A glycine at the tip of a short helix is the landmark of this site: with no side chain in the way, its backbone is open to a hydrogen bond from a binder. The target is a DUF4440 domain-containing protein from Cytophagales.

Target sequence: MNYVFSSLIALLFTTTAFAQQAAASQDPTALGHAFFKALLDEDSKTVESLISSDLEVISFDGQSIDGDLLVQGVSGGAFIIETGDVSDEVTRVYNNDSAVMTGTWKSKGNIQGQAFDNSVTFSVVIAKQAGIWKIVNVQFTPAR

Starting minibinder, 63 residues: SNREIEKAQNQLIQLMKFLKFAIKKAENEEDEEKKEEAIEPIIKILELIAKRLEKFIKLLEAQ

Every structure and binding verdict here comes from computation, with nothing measured at the bench.

That glycine is target Gly76, and its backbone partner is Ala22 in the binder's first helix. On the same helix, Gln11, Leu15 and Phe18 gather around target Leu69, and Phe21 lies against the target's loops. The binder's second helix runs past target Ser75 and Gln72 toward Asp68 and Asp66. Each candidate is made from, and compared with, the best design so far.

Q14N/F18Y/A22S is expected to be a far weaker binder than the start. Binder Gln14 only grazes the target, but Phe18 sits against target Leu69 and Phe79, and binder Ala22 presses on Gly76. New hydroxyls may be hard to fit in such close quarters, though there is no reliable pose to check.

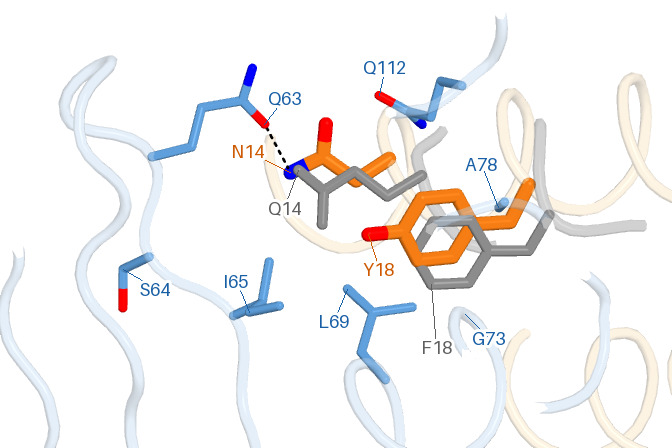
F18Y and Q14N near target Leu69, Ala78 and Gln112, with old side chains gray, new ones orange and target residues blue. Only one of the repeated predictions is pictured each time, with dashes for its possible hydrogen bonds; the text counts only contacts that most of the models share.

F21N/R52T also gives a much weaker predicted binder. It removes both the ring covering target Ala78, Gln112 and Gly113 and the positive charge paired with target Asp66 and Asp68. The complex no longer models convincingly, and either loss could be responsible.

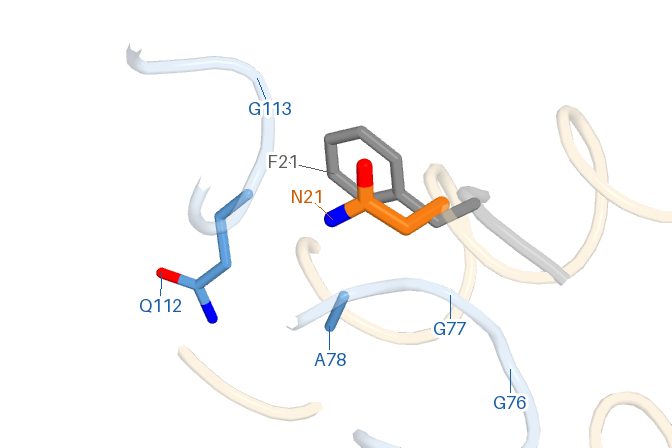
F21N beside target Ala78, Gln112 and Gly113.

K17I is expected to be a stronger binder and becomes the best design so far. On the first helix, the lysine hardly reaches target Gln112, whereas isoleucine rests against it. A compact nonpolar side chain plausibly fits the glutamine's methylenes better than a flexible, charged one.

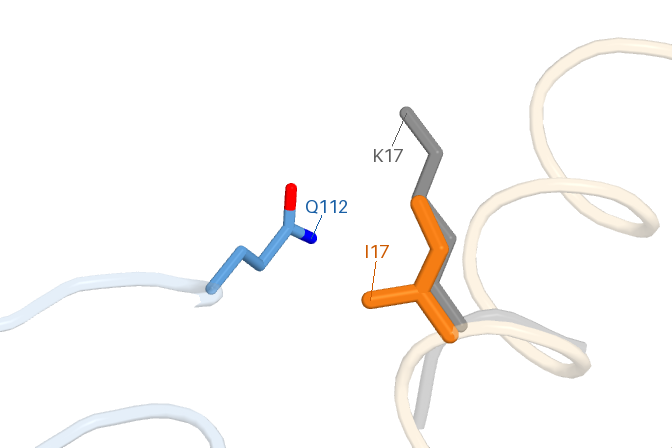
K17I next to target Gln112.

With N2I/I17K/F18I, the prediction is a weaker binder. Binder position 2 stays off the interface, and the restored Lys17 does contact target Gln112 this time. Binder Ile18 trades target Gln112 for Gln72, while Ala22 loses its packing on Gly76. Undoing K17I may contribute, but the effects cannot be separated.

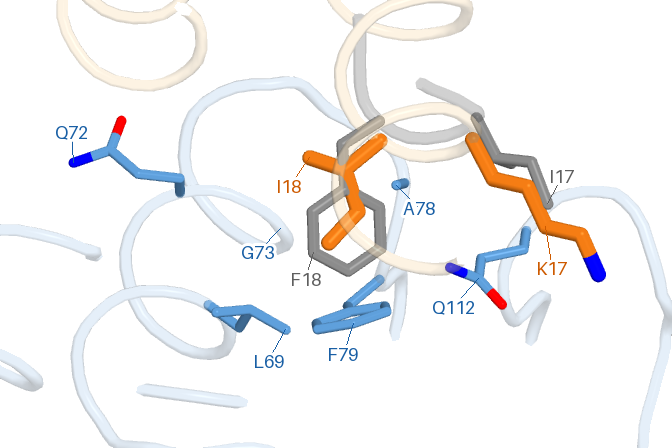
F18I and I17K with target Leu69, Gln72, Phe79 and Gln112.

I17R/F21W/K25Y comes out as a far weaker binder in the modelling, with no trustworthy placement. Binder Ile17 and Phe21 normally meet target Gln112, and binder Lys25 hydrogen-bonds to the backbone of target Ser75. Three larger side chains may crowd this stretch of the first helix.

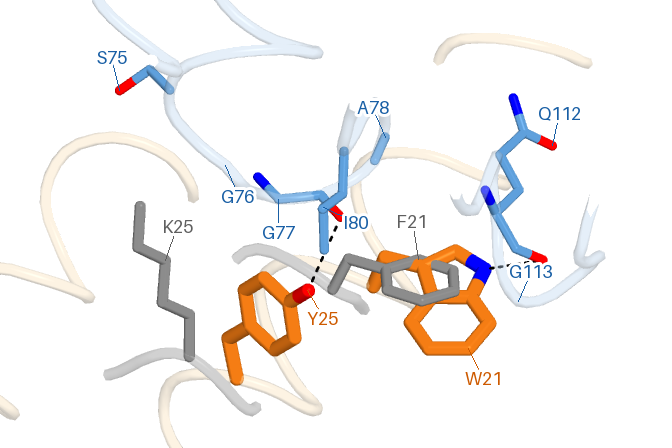
F21W and K25Y near target Ser75, Ala78 and Gln112.

P41Q alone is expected to make a much weaker binder. The proline, on the second helix, leans on target Ser75, and glutamine adds hydrogen bonds to Ser75 and Gln72. However, binder Ala22 loses both its backbone bond and its packing with target Gly76. The longer side chain may gain its own contacts by displacing the neighboring helix.

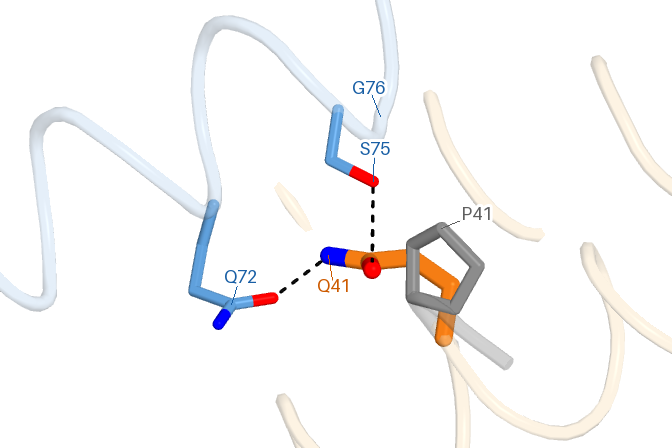
P41Q facing target Gln72, Ser75 and Gly76.

For F18V/A22Q/I45M, a far weaker binder is again predicted. The edits shrink the side chain over target Leu69, enlarge the one against Gly76 and alter the one on Gln72. Crowding at the glycine is a reasonable suspicion, but no dependable complex emerges to confirm it.

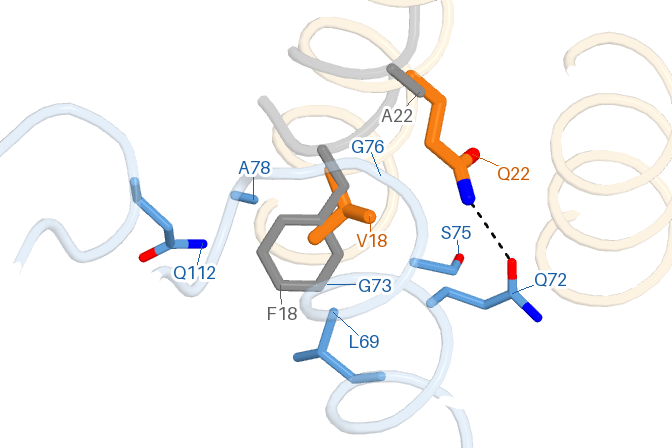
F18V and A22Q beside target Leu69, Gly73 and Gly76.

I45T is expected to bind about as well as the best design so far, and is not kept. The smaller threonine only brushes target Gln72, where isoleucine packs. Other contacts rearrange, with binder Phe18 picking up Gln72 and binder Gln14 bonding to target Gln112, which may offset the losses.

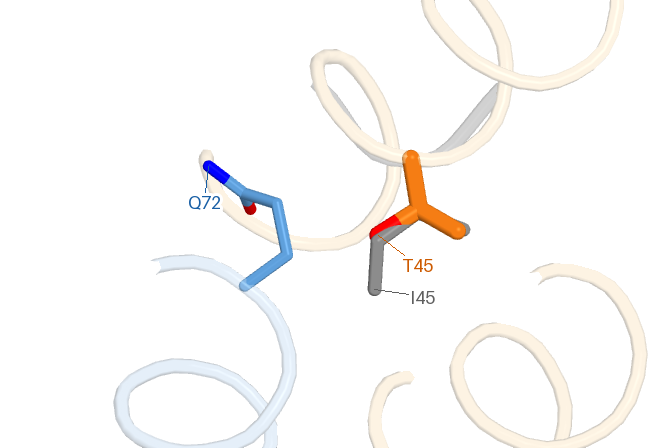
I45T next to target Gln72.

F21R/K25M/R52W yields a much weaker predicted binder, whose position on the target is uncertain. It puts a charge where the ring covers the target's loops, removes the donor to the Ser75 backbone, and gives up the salt bridges to Asp66 and Asp68. Any of these could hurt.

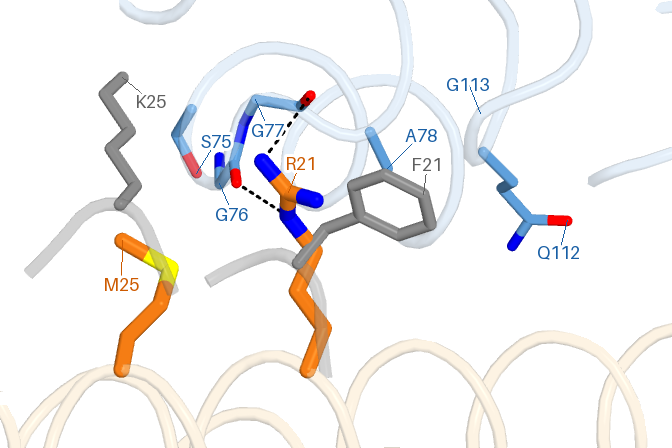
F21R and K25M near target Ser75, Ala78 and Gln112.

A far weaker binder is also expected from K7S/P41N. Binder Ser7 cannot replace the lysine's salt bridge to target Glu56, and binder Asn41 only skims target Ser75, where proline sits firmly. Both ends of the interface seem to loosen together.

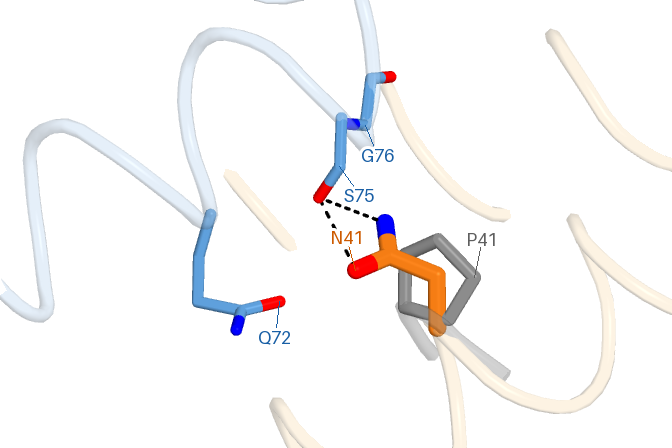
P41N with target Gln72, Ser75 and Gly76.

K7H/Q14R/A22Q is predicted to be a much weaker binder and finds no clear docking position. It removes the lysine paired with target Glu56, puts a bulky charge near target Ile65 and Leu69, and again sets glutamine against Gly76. The blame cannot be divided.

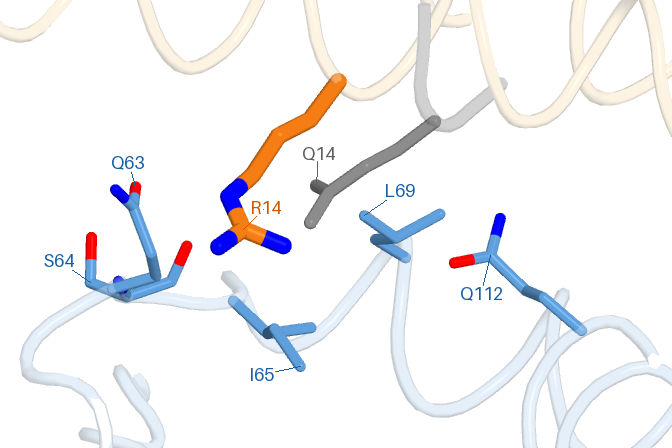
Q14R near target Ser64, Ile65, Leu69 and Gln112.

K51I leaves expected binding essentially unchanged and is not carried forward. Neither side chain at this second-helix position holds a contact with the target, which probably explains the indifference.

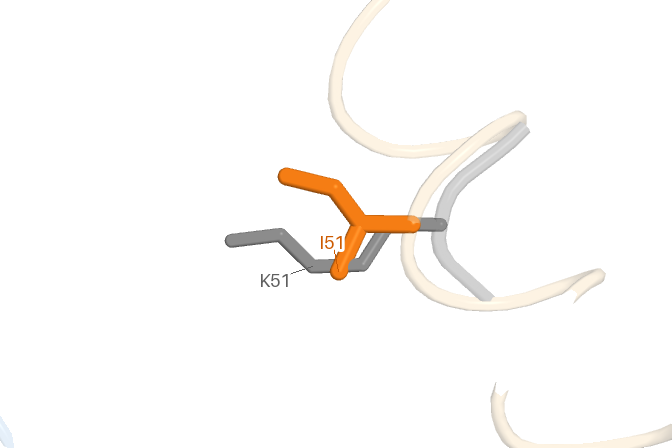
K51I, with no target residue close enough to draw.

P41S/I45T/K58E is computed to be a stronger binder and takes over as the best design so far. Binder Ser41 hydrogen-bonds to target Gln72, Ser75 and the Gly76 backbone, and unlike glutamine it leaves binder Ala22's backbone bond intact. Since I45T alone is neutral and binder Glu58 makes no steady contact, the small polar serine is the likeliest contributor, though it is not tested by itself.

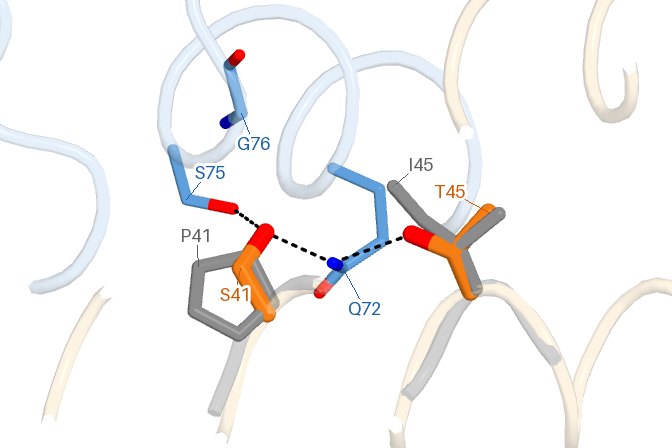
P41S and I45T facing target Gln72, Ser75 and Gly76.

From that design, A22S/L48K is expected to be a far weaker binder. Yet binder Ser22 keeps the backbone bond to target Gly76, and binder Lys48 keeps leucine's contacts with target Asp68 and Gln72 while adding a salt bridge to Asp68. The contacts do not explain this drop.

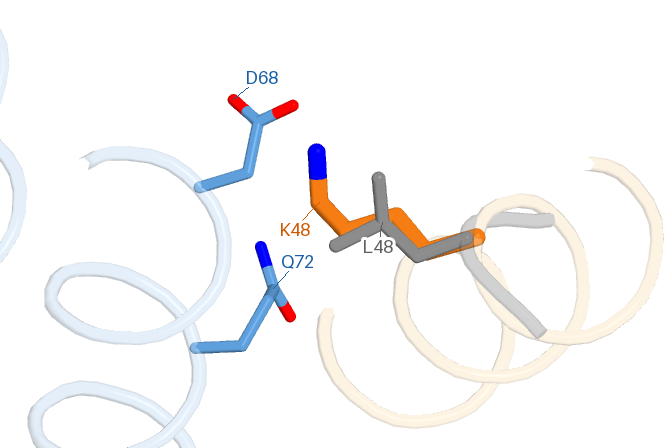
L48K beside target Asp68 and Gln72.

F18N/K25N/K44T makes for a weaker predicted binder. Binder Asn18 hydrogen-bonds to target Gln72 and Gln112 but lets go of Leu69 and Gly73. Binder Asn25 loses the bond to the target's Ser75 backbone, while Thr44 gives up only a glancing contact. The new polar bonds may not repay the lost nonpolar cover.

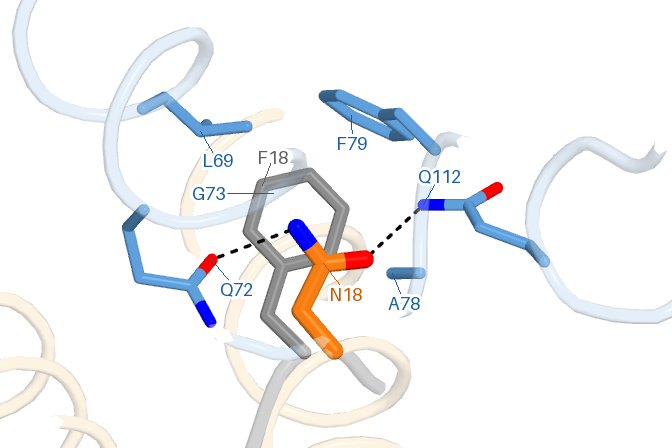
F18N among target Leu69, Gln72, Phe79 and Gln112.

R52N on its own is expected to give a weaker binder. Arginine reaches from the second helix to target Asp66 and Asp68, while the short, neutral asparagine holds neither, and binder Leu48 also slips off target Gln72. This is the cleanest evidence that the acidic pair favors a positive partner.

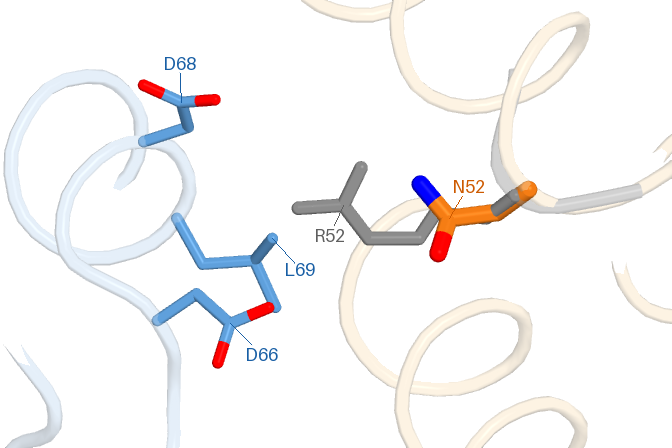
R52N opposite target Asp66, Asp68 and Leu69.

With A22V/K25V, the model points to a much weaker binder and offers no firm pose. Valine at binder position 22 adds branched bulk against target Gly76, and at 25 its side chain cannot donate a hydrogen bond to target Ser75. Valine is also a poorer helix former than either original residue, which may add to the cost.

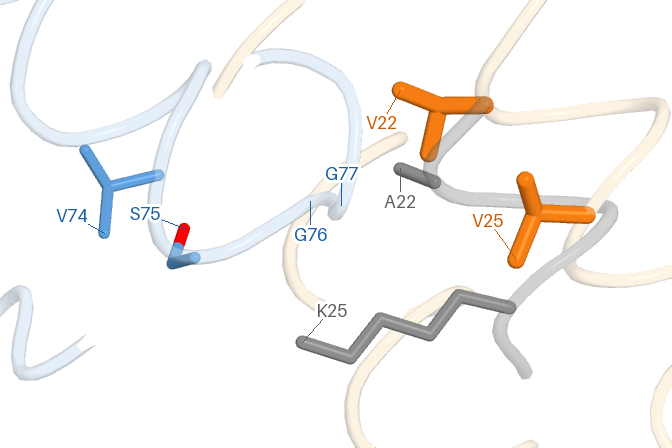
K25V and A22V near target Ser75, Gly76 and Gly77.

R3A/F18I is expected to be a stronger binder, and both edits are kept. Binder position 3 has no steady contact either way. Ile18 gives up target Ala78 and Gln112 but retains Leu69, Gln72, Gly73 and Phe79, suggesting that an aliphatic side chain is enough here. The contacts do not show why the pair helps, and F18I also appears in an earlier losing candidate, so context may matter.

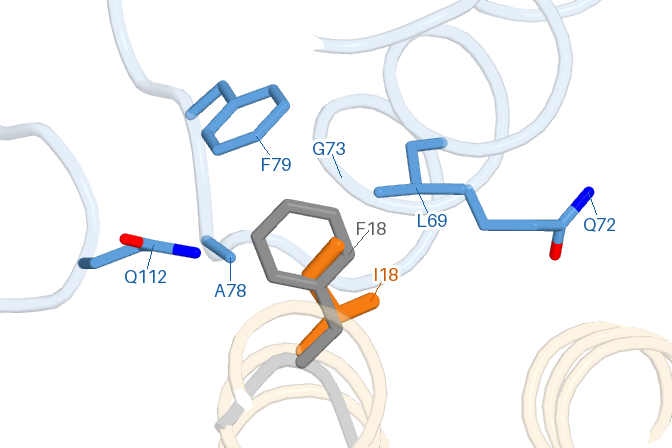
F18I among target Leu69, Gln72, Gly73 and Phe79.

Q11K is predicted to be neither a stronger nor a weaker binder, and is left out. Binder Lys11 swaps packing on target Leu69 for a salt bridge to Asp66, while binder Lys7 loses its bridge to target Glu56. The gain and losses appear to cancel.

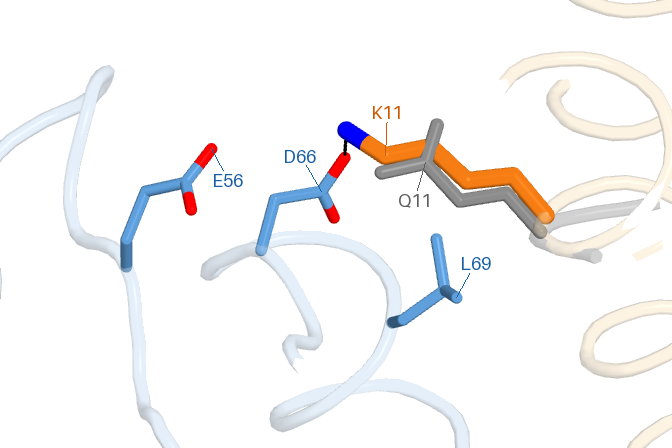
Q11K with target Glu56, Asp66 and Leu69.

The best design overall carries R3A/K17I/F18I/P41S/I45T/K58E and is expected to be a far stronger binder than the start, with a confidently modelled interface.

Final sequence: SNAEIEKAQNQLIQLMIILKFAIKKAENEEDEEKKEEAIESIIKTLELIAKRLEKFIELLEAQ

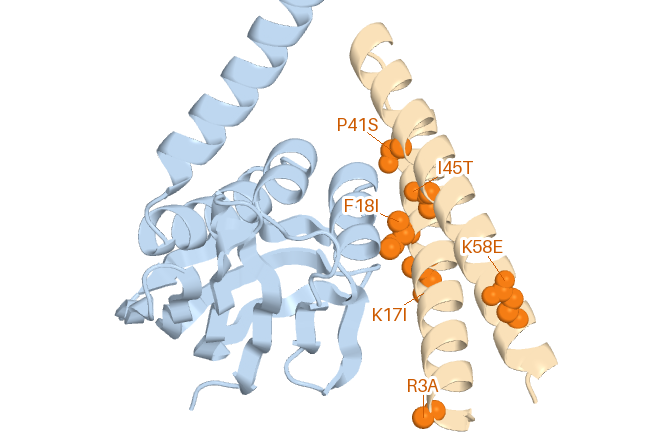
The final complex, with the target pale blue, the binder pale orange and side chains that differ from the start as orange spheres.

For this target, the predictions favor a largely nonpolar face on the binder's first helix. Leu15 and Ile18 cover target Leu69 alongside binder Gln11 and Gln14, while Ile17 meets target Gln112 and Phe21 lies across the target's loops. They also favor alanine at binder position 22, backbone-bonded to target Gly76, with binder Lys25 and a small polar Ser41 hydrogen-bonding to the same helix tip. Further along the second helix, position 45 accepts isoleucine or threonine beside target Gln72, and Leu48 rests on target Asp68 and Gln72. Positive side chains suit the acidic edge, with binder Arg52 facing target Asp66 and Asp68 and, less certainly, binder Lys7 facing target Glu56.

The clearest things to avoid are glutamine at binder position 41 and losing the arginine at 52. Every candidate that replaces Phe21, Ala22 or Lys25, or puts a polar group at 18, is also predicted to bind more weakly, although those edits always come with others. An extra hydrogen bond or salt bridge does not reliably improve the prediction, so check what it displaces.